A surface that mixes acidic side chains with hydrophobic ones poses an awkward chemical problem: a binder has to cover the nonpolar patches without stranding the neighbouring carboxylates, cut off from water and lacking a partner. The target here, a DUF2283 domain-containing protein from Micrococcaceae, presented such a surface across its strands and adjoining loops. None of the binders described was made or assayed, so all structures and binding effects are computed predictions.

Target sequence: MKMTFDAEVCAAYIQLASEIATVDDSWPLDGFIAGIDDVIVDLNADRNVLGIEILGKYGDGPEIILAAIADGSVANALAAEGFDCPELRGNPDITIQLIN

Starting nanobody: QVQLQESGGGLVQPGGSLRLSCAASGSISSMYNVGWYRQDPGKGRELVALIYINGYIKYAGSVKGRFTISRDNAKNTVYLEMSSLKPEDTAVYYCNAWAFGEDGNIESFWGQGTQVTVSS

Backbone model:
């Protein structure tokens, strides 16, 4: 699973779509995740999850976001709002692409 | 690939208004989000506003009620309308977008920035 992290904005994108896709809707998750400012789910027209945008805090590296994925906080927030993302459950293998 | 160009910055008195533009070389309707960030010297880039493809908008608390983000798909441009400007709004303003790059990965793209200076 690939995560792109931009150190200039301390934000990440987790790409779940294997191909170029059209985003039809963006759904901000409600709820608190320690160290994370916001999580946004991108959906296609069939409401399948294409990817997940994670806004970290200024000055943090990708490790804070990885910790929230690894401890299940991100997957739990998704499930609480009805999004099933089994790729994020457990301790997923994540390849980080750093930019900036 | 995606290229972003900001314009509309300048010098303005406190209480004044400016409109920033971010012109994109790729369709903004294919970008996952488009937004504005600002940077003071020696600091990181602070979120100002984001606009998503479905029209969802997020503002920083410090600009709510004073700034408005909008997009015009026909002109392939995102705007930041700034009013009631304060000296604290002085910064370089950057346009940002997340979209597919040429390798099929989602990437973050930045413009070159436009200076906004609020001073009497």
């Amino acid at each position: 699973m690939k995560m792109t992290f931009d150190a200039e904005v301390c934000a990440a994108y987790i790409q779940l779509a294997s191909e170029i896709a059209t985003v039809d809707d963006s759904w901000p998750l409600d709820g608190f995740i320690a160290g994370i400012d916001d999580v946004i789910v991108d959906l296609n027209a069939d409401r399948n999850v294409l990817g997940i945008e994670i806004l970290g805090k200024y000055g943090d590296g990708p490790e804070i976001i990885l910790a929230a994925i690894a401890d299940g906080s991100v997957a739990n927030a998704l499930a609480a709002e009805g999004f099933d993302c089994p790729e994020l459950r457990g301790n997923p293998d994540i390849t980080i692409q750093l930019i900036n | 690939q995606v290229q972003l160009q900001e314009s509309g910055g300048g010098l303005v008195q406190p209480g004044g208004s400016l409109r920033l533009s971010c012109a994109a070389s790729g369709s903004i309707s294919s970008m996952y989000n488009v937004g504005w960030y600002r940077q003071d010297p020696g600091k990181g880039r602070e979120l100002v506003a984001l606009i998503y493809i479905n029209g969802y908008i997020k503002y920083a608390g410090s600009v709510k009620g004073r700034f408005t983000i909008s997009r015009d798909n026909a002109k392939n441009t995102v705007y930041l309308e700034m009013s009631s400007l304060k000296p604290e709004d002085t910064a370089v303003y950057y346009c940002n977008a997340w979209a597919f790059g040429e390798d099929g990965n989602i990437e973050s793209f930045w413009g070159q920035g436009t200076q906004v200076t609020v001073s009497s």

Residues are numbered sequentially along each chain, not by an antibody scheme, and belong to the binder unless marked as the target's. At the start, CDR1 lay against target Tyr13, Asp42 and Glu53, CDR2 reached the stretch from target Val23 to Pro28, and CDR3 covered target Thr4, Asp6 and Tyr13. The framework met target Glu8, Val9 and Tyr58. Each mutant was compared with its parent sequence, the best design up to that point.

## Positions 53 and 58

With isoleucine 53 changed to valine and lysine 58 to isoleucine, both in CDR2, predicted binding was stronger than for the parent sequence. Val53 kept the contact with target Val23. Ile58 gave up lysine's salt bridge to target Asp38 and its packing against target Leu55, and only grazed that area. The salt bridge was evidently dispensable, but the contacts did not explain the gain. Both changes were carried forward.

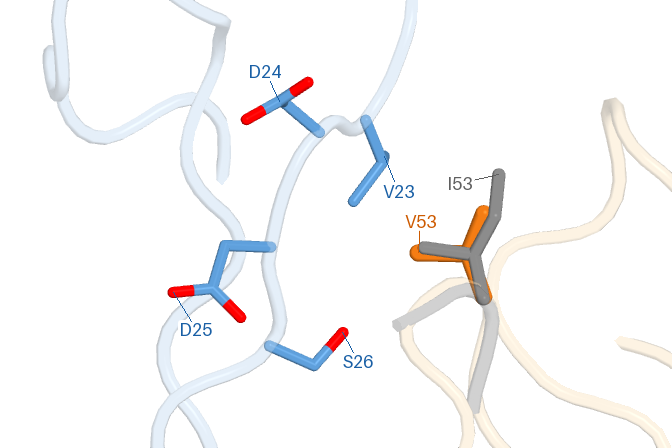
Isoleucine 53 to valine near target Val23, with the old side chain gray, the new one orange and target residues blue. Throughout, dashed lines are the polar contacts of just the one model drawn; the text follows the consensus of the predictions, so the two can differ.

## Positions 32, 96 and 100

After tyrosine 32 to arginine in CDR1, with asparagine 96 to isoleucine and phenylalanine 100 to tyrosine in CDR3, the binder was predicted to hold on more loosely than its parent. Arg32 formed salt bridges with target Asp42 and Glu53 but left target Val23, while Tyr100 hydrogen-bonded to that same Asp42. Ile96 made no lasting contact, and Trp98 came away from target Thr4, Asp6 and Ala11. The new polar contacts may not have repaid that lost packing.

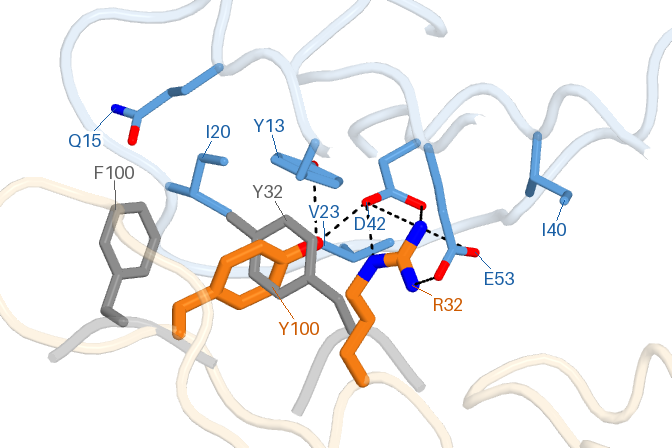
Tyrosine 32 to arginine and phenylalanine 100 to tyrosine, near target Tyr13, Asp42 and Glu53.

## Position 54

For asparagine 54 to aspartate, the prediction was a large loss, with no dependable binding arrangement. In CDR2, Asn54 had hydrogen-bonded to target Asp25 and the backbone of target Ser26. Aspartate has nearly the same shape, but its side chain cannot donate a hydrogen bond and was probably repelled by target Asp24 and Asp25.

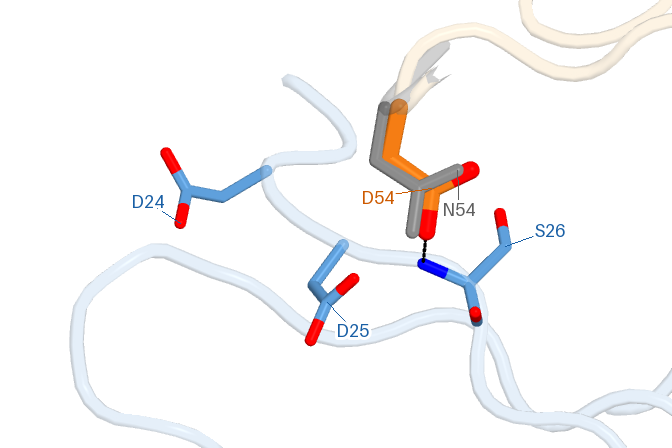
Asparagine 54 to aspartate, beside target Asp24, Asp25 and Ser26.

## Positions 50, 100 and 106

With leucine 50 changed to aspartate, phenylalanine 100 to tyrosine and isoleucine 106 to phenylalanine, predicted binding was far weaker, and the model could not place the binder reliably. Leu50 in CDR2 had skimmed target Leu55, a poor neighbour for a charge. In CDR3, Phe100 had rested on target Glu19 and Ile20, and Ile106 on target Tyr13 and Gln15. Burying an acid or crowding the loop could each have contributed.

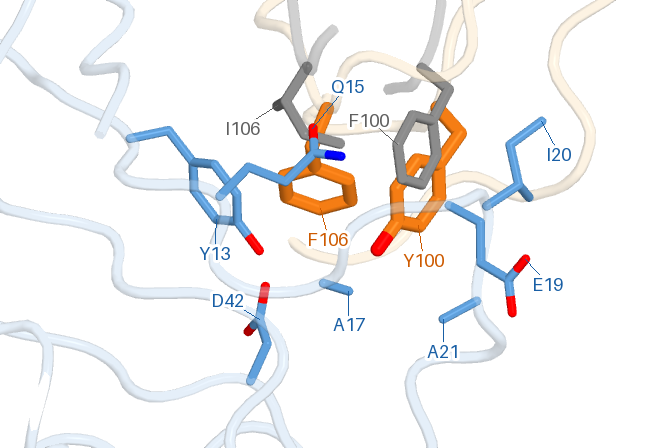
Isoleucine 106 to phenylalanine and phenylalanine 100 to tyrosine, near target Tyr13, Gln15 and Ile20.

## Positions 56 and 104

After tyrosine 56 to glutamate and glycine 104 to serine, the modelled grip was much looser, and no credible complex emerged. Tyr56 in CDR2 had lain against target Pro28, while the backbone of Gly104 in CDR3 had hydrogen-bonded to target Gln15. Trading a favourable ring-on-proline contact for another acid was a plausible cause, though this mutant did not isolate it.

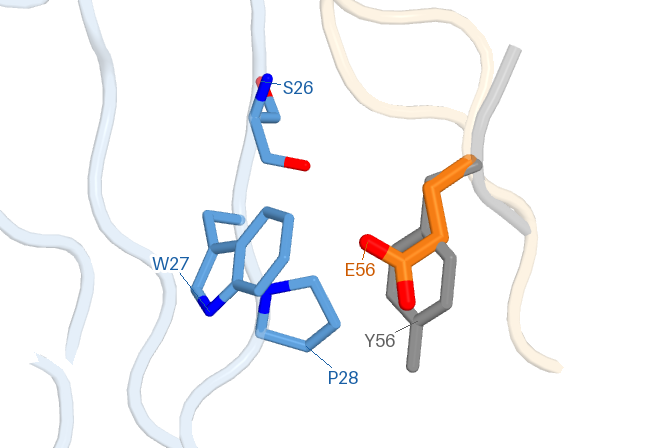
Tyrosine 56 to glutamate near target Pro28, with the mutant overlaid on the parent's pose.

## Positions 50, 52 and 54

Leucine 50 to isoleucine, tyrosine 52 to asparagine and asparagine 54 to isoleucine, all in CDR2, gave a predicted loss. Ile50 packed against target Leu55, and Ile54 against target Val23, Asp25 and Ser26, but the hydrogen bonds of Asn54 were gone. Asn52 bonded to target Ser26 and no longer reached target Ile40 or Glu53. The added hydrophobic contact apparently fell short of replacing the ring and the lost bonds.

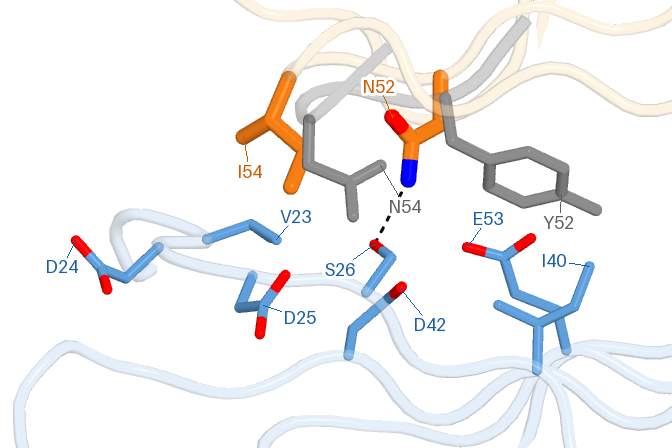
Asparagine 54 to isoleucine and tyrosine 52 to asparagine, near target Asp25, Ser26, Ile40 and Glu53.

## Position 33

With asparagine 33 changed to arginine in CDR1, predicted binding was far stronger than for the parent sequence. A neutral hydrogen bond to target Glu53 became a salt bridge, with the long side chain also packing against the glutamate. Tyr32 gained a hydrogen bond to target Asp42 and Trp98 one to target Asp6, although some contacts with target Thr4 and Val23 lapsed. Giving Glu53 a countercharge from this position was the likely source of the gain. Arg33 was carried forward.

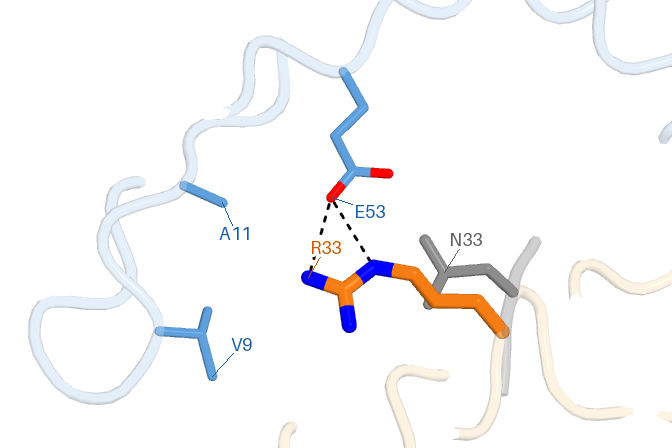
Asparagine 33 to arginine, near target Val9, Ala11 and Glu53.

## Position 33 revisited

After arginine 33 to tyrosine, the binder was predicted to hold on far more loosely, with no well-defined placement. Tyrosine could not preserve the salt bridge to target Glu53. Since neutral asparagine had supported a complex, the rigid ring probably also fitted badly.

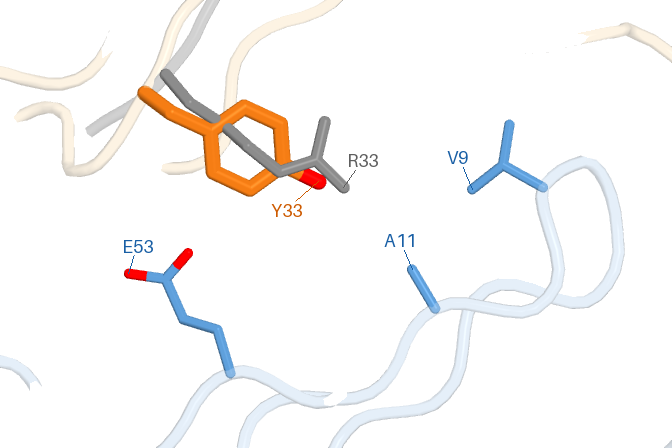
Arginine 33 to tyrosine, near target Val9, Ala11 and Glu53.

## Position 103

For aspartate 103 to glycine in CDR3, predicted binding was essentially unchanged. Asp103 had no persistent target contact, and Gly103 only brushed target Lys2 and Gln15. Removing an acid seemed to matter little when it lay off the interface, and the parent sequence was retained.

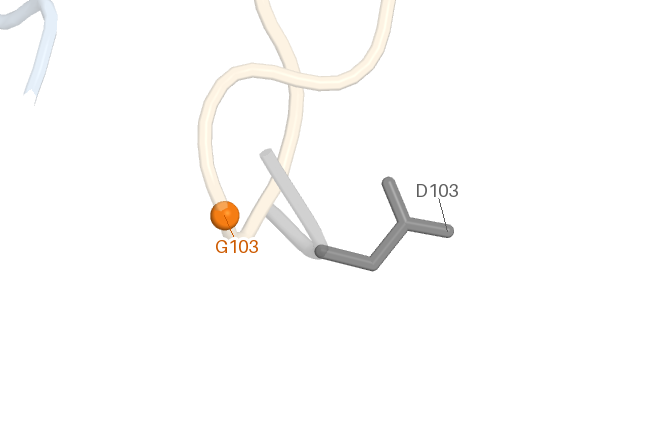
Aspartate 103 to glycine, with no target residue near enough to draw.

## Position 96

With asparagine 96 changed to serine, predicted binding was weaker than for the parent sequence. Both residues made only glancing contact with target Val9, so the contacts left this loss unexplained. An effect on the shape of CDR3, which begins here, was possible.

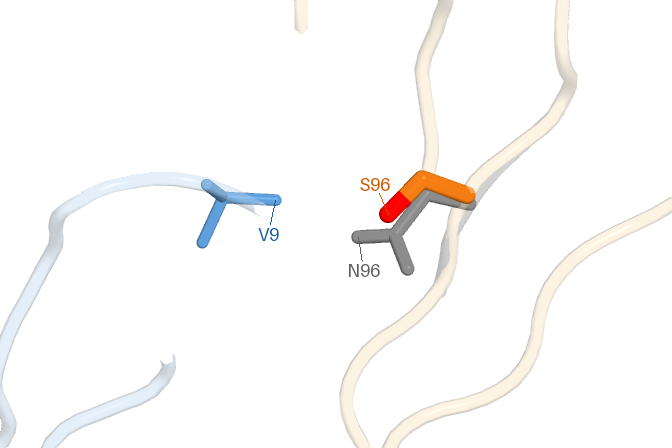
Asparagine 96 to serine, near target Val9.

## Positions 33 and 50

After arginine 33 to tyrosine and leucine 50 to valine, the predicted hold was much looser, and the binder again lacked a convincing position. The salt bridge to target Glu53 was removed, and the residue facing target Leu55 was shortened. Tyr33 alone had already produced such a loss, so little could be concluded about Val50.

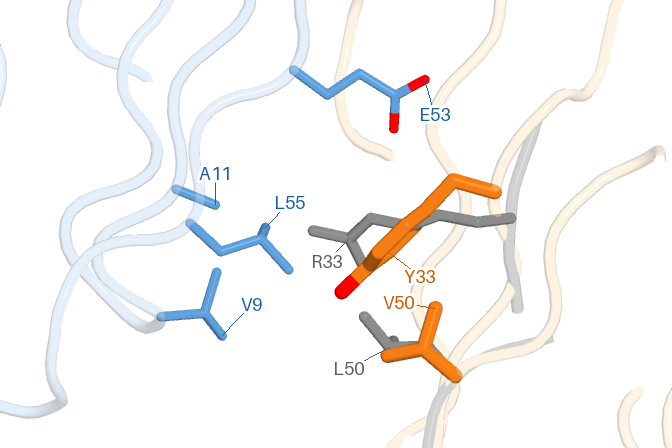
Arginine 33 to tyrosine and leucine 50 to valine, near target Glu53 and Leu55.

## Positions 32, 50 and 108

Tyrosine 32 to glycine, leucine 50 to alanine and serine 108 to aspartate brought a large predicted loss, and the binder shifted on the target. Gly32 made a backbone hydrogen bond to target Ser26, but the ring's packing on target Tyr13 and its bonds to target Asp42 and Glu53 disappeared. Ala50 had no stable contact. In CDR3, Asp108 replaced a hydrogen bond to target Asp6 with a close approach of like charges, and Trp98 lost its bond to Asp6 too. Both the missing ring and the repulsion probably mattered.

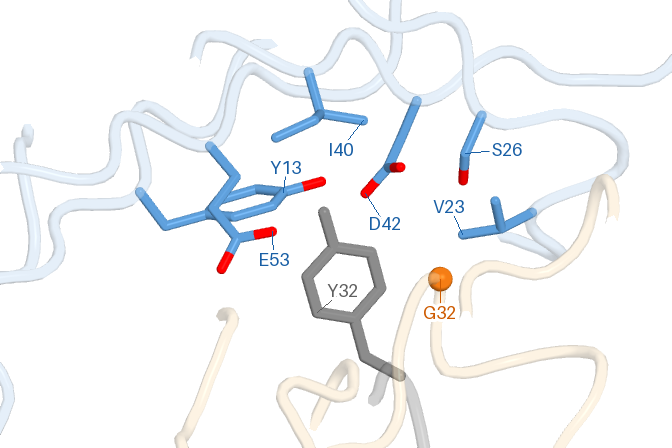
Tyrosine 32 to glycine, near target Tyr13, Ser26, Asp42 and Glu53.

## Position 106

With isoleucine 106 changed to histidine, predicted binding was about the same as for the parent sequence. His106 stayed against target Tyr13, exchanging packing on target Thr4 and Ile99 for hydrogen bonds to Thr4 and, through its backbone, target Gln15. The polar gains appeared to balance the nonpolar losses, and isoleucine was kept.

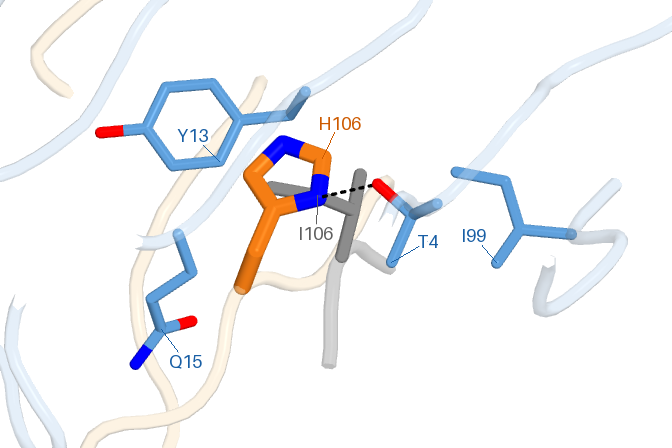
Isoleucine 106 to histidine, among target Thr4, Tyr13, Gln15 and Ile99.

## Positions 54, 96 and 105

After asparagine 54 to tyrosine, asparagine 96 to histidine and asparagine 105 to glutamine, the binder was expected to hold on less tightly than its parent. Tyr54 left target Asp25 and Ser26 for target Val23 and Asp24, bonding to the Val23 backbone. His96 packed against target Val9, but Gln105 in CDR3 lost the hydrogen bond to target Lys2. Val53 and Phe100 also lost contact with target Val23. The larger side chains may have disturbed more than they added.

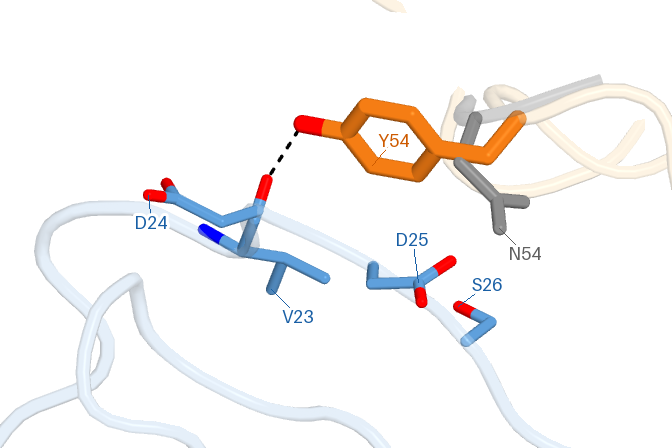
Asparagine 54 to tyrosine, alongside target Val23 through Ser26.

## Positions 52, 58 and 100

For tyrosine 52 to serine, isoleucine 58 to methionine and phenylalanine 100 to valine, the prediction was a large loss, with the binder displaced. Ser52 gave up target Ile40 and Glu53, and Val100 kept target Ile20 but lost target Tyr13 and Val23. Trp98 came off target Asp6. Met58 packed against target Pro28, Asp38 and Ile40, and Arg33 gained a salt bridge to target Asp42, yet these apparently could not compensate for removing the aromatic rings.

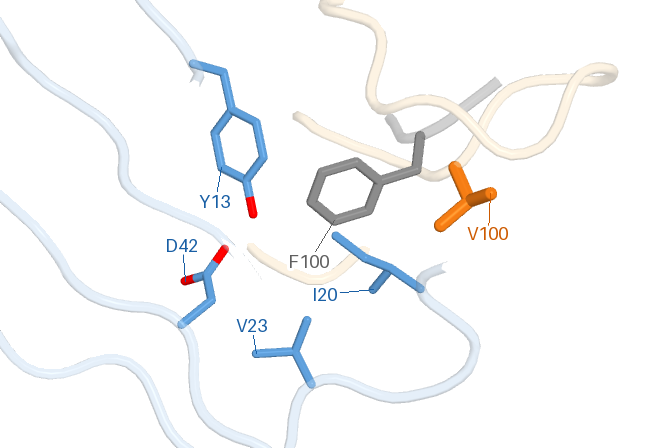
Phenylalanine 100 to valine, near target Tyr13, Ile20 and Val23.

## Positions 34, 54 and 104

With valine 34 changed to isoleucine, asparagine 54 to threonine and glycine 104 to serine, predicted binding was stronger than for the parent sequence. Position 34 in CDR1 remained out of contact. Thr54 packed along target Val23 through Ser26 and hydrogen-bonded to Ser26 instead of Asp25, suggesting that a compact, neutral, polar residue suited this stretch. Ser104 packed against target Ile20 and bonded to its backbone, while Val53 and Phe100 lost target Val23.

No single change could be credited, and all three were carried forward. The tolerance of Ser104 here made Glu56 the likelier cause of the earlier loss when those two were paired.

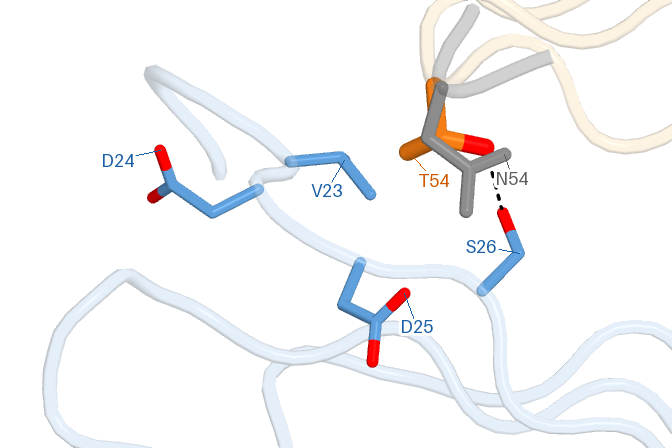
Asparagine 54 to threonine, alongside target Val23 through Ser26.

## What the predictions favored

This last mutant was the best overall, with a confidently modelled interface and predicted binding far stronger than at the start. It carried Arg33, Ile34, Val53, Thr54, Ile58 and Ser104.

Final sequence: QVQLQESGGGLVQPGGSLRLSCAASGSISSMYRIGWYRQDPGKGRELVALIYVTGYIIYAGSVKGRFTISRDNAKNTVYLEMSSLKPEDTAVYYCNAWAFGEDSNIESFWGQGTQVTVSS

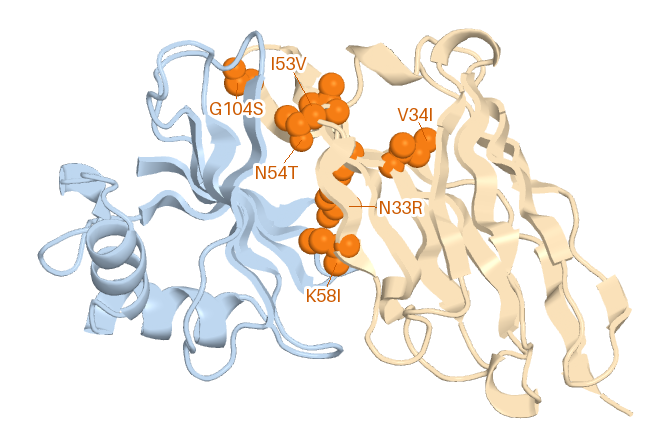
The whole final complex, with the target pale blue, the binder pale orange and side chains that differ from the start as orange spheres.

The predictions most clearly favored arginine at position 33, paired with target Glu53. Around it they favored aromatic rings: Tyr32 and Tyr52 hydrogen-bonding to target Glu53, Tyr56 on target Pro28, and Phe100 on target Tyr13 and Ile20. That evidence came from combined changes. Trp98, never varied, covered target Val9, Ala11 and Tyr13 and joined Ser108 in bonding to target Asp6.

Small neutral hydrogen-bonding residues appeared to suit position 54, facing target Asp25 and Ser26, and position 104, beside target Ile20. Asparagine was preferred to serine at 96, while 103 accepted glycine and 106 accepted histidine.

The changes to avoid were new acids at the interface, demonstrably at 54 in these models and probably at 50, 56 and 108, along with tyrosine at 33 and the shrinking of the contacting rings. Extra salt bridges were no guarantee of a predicted gain: the models favored positive charge at the right position, with the surrounding aromatic packing left intact.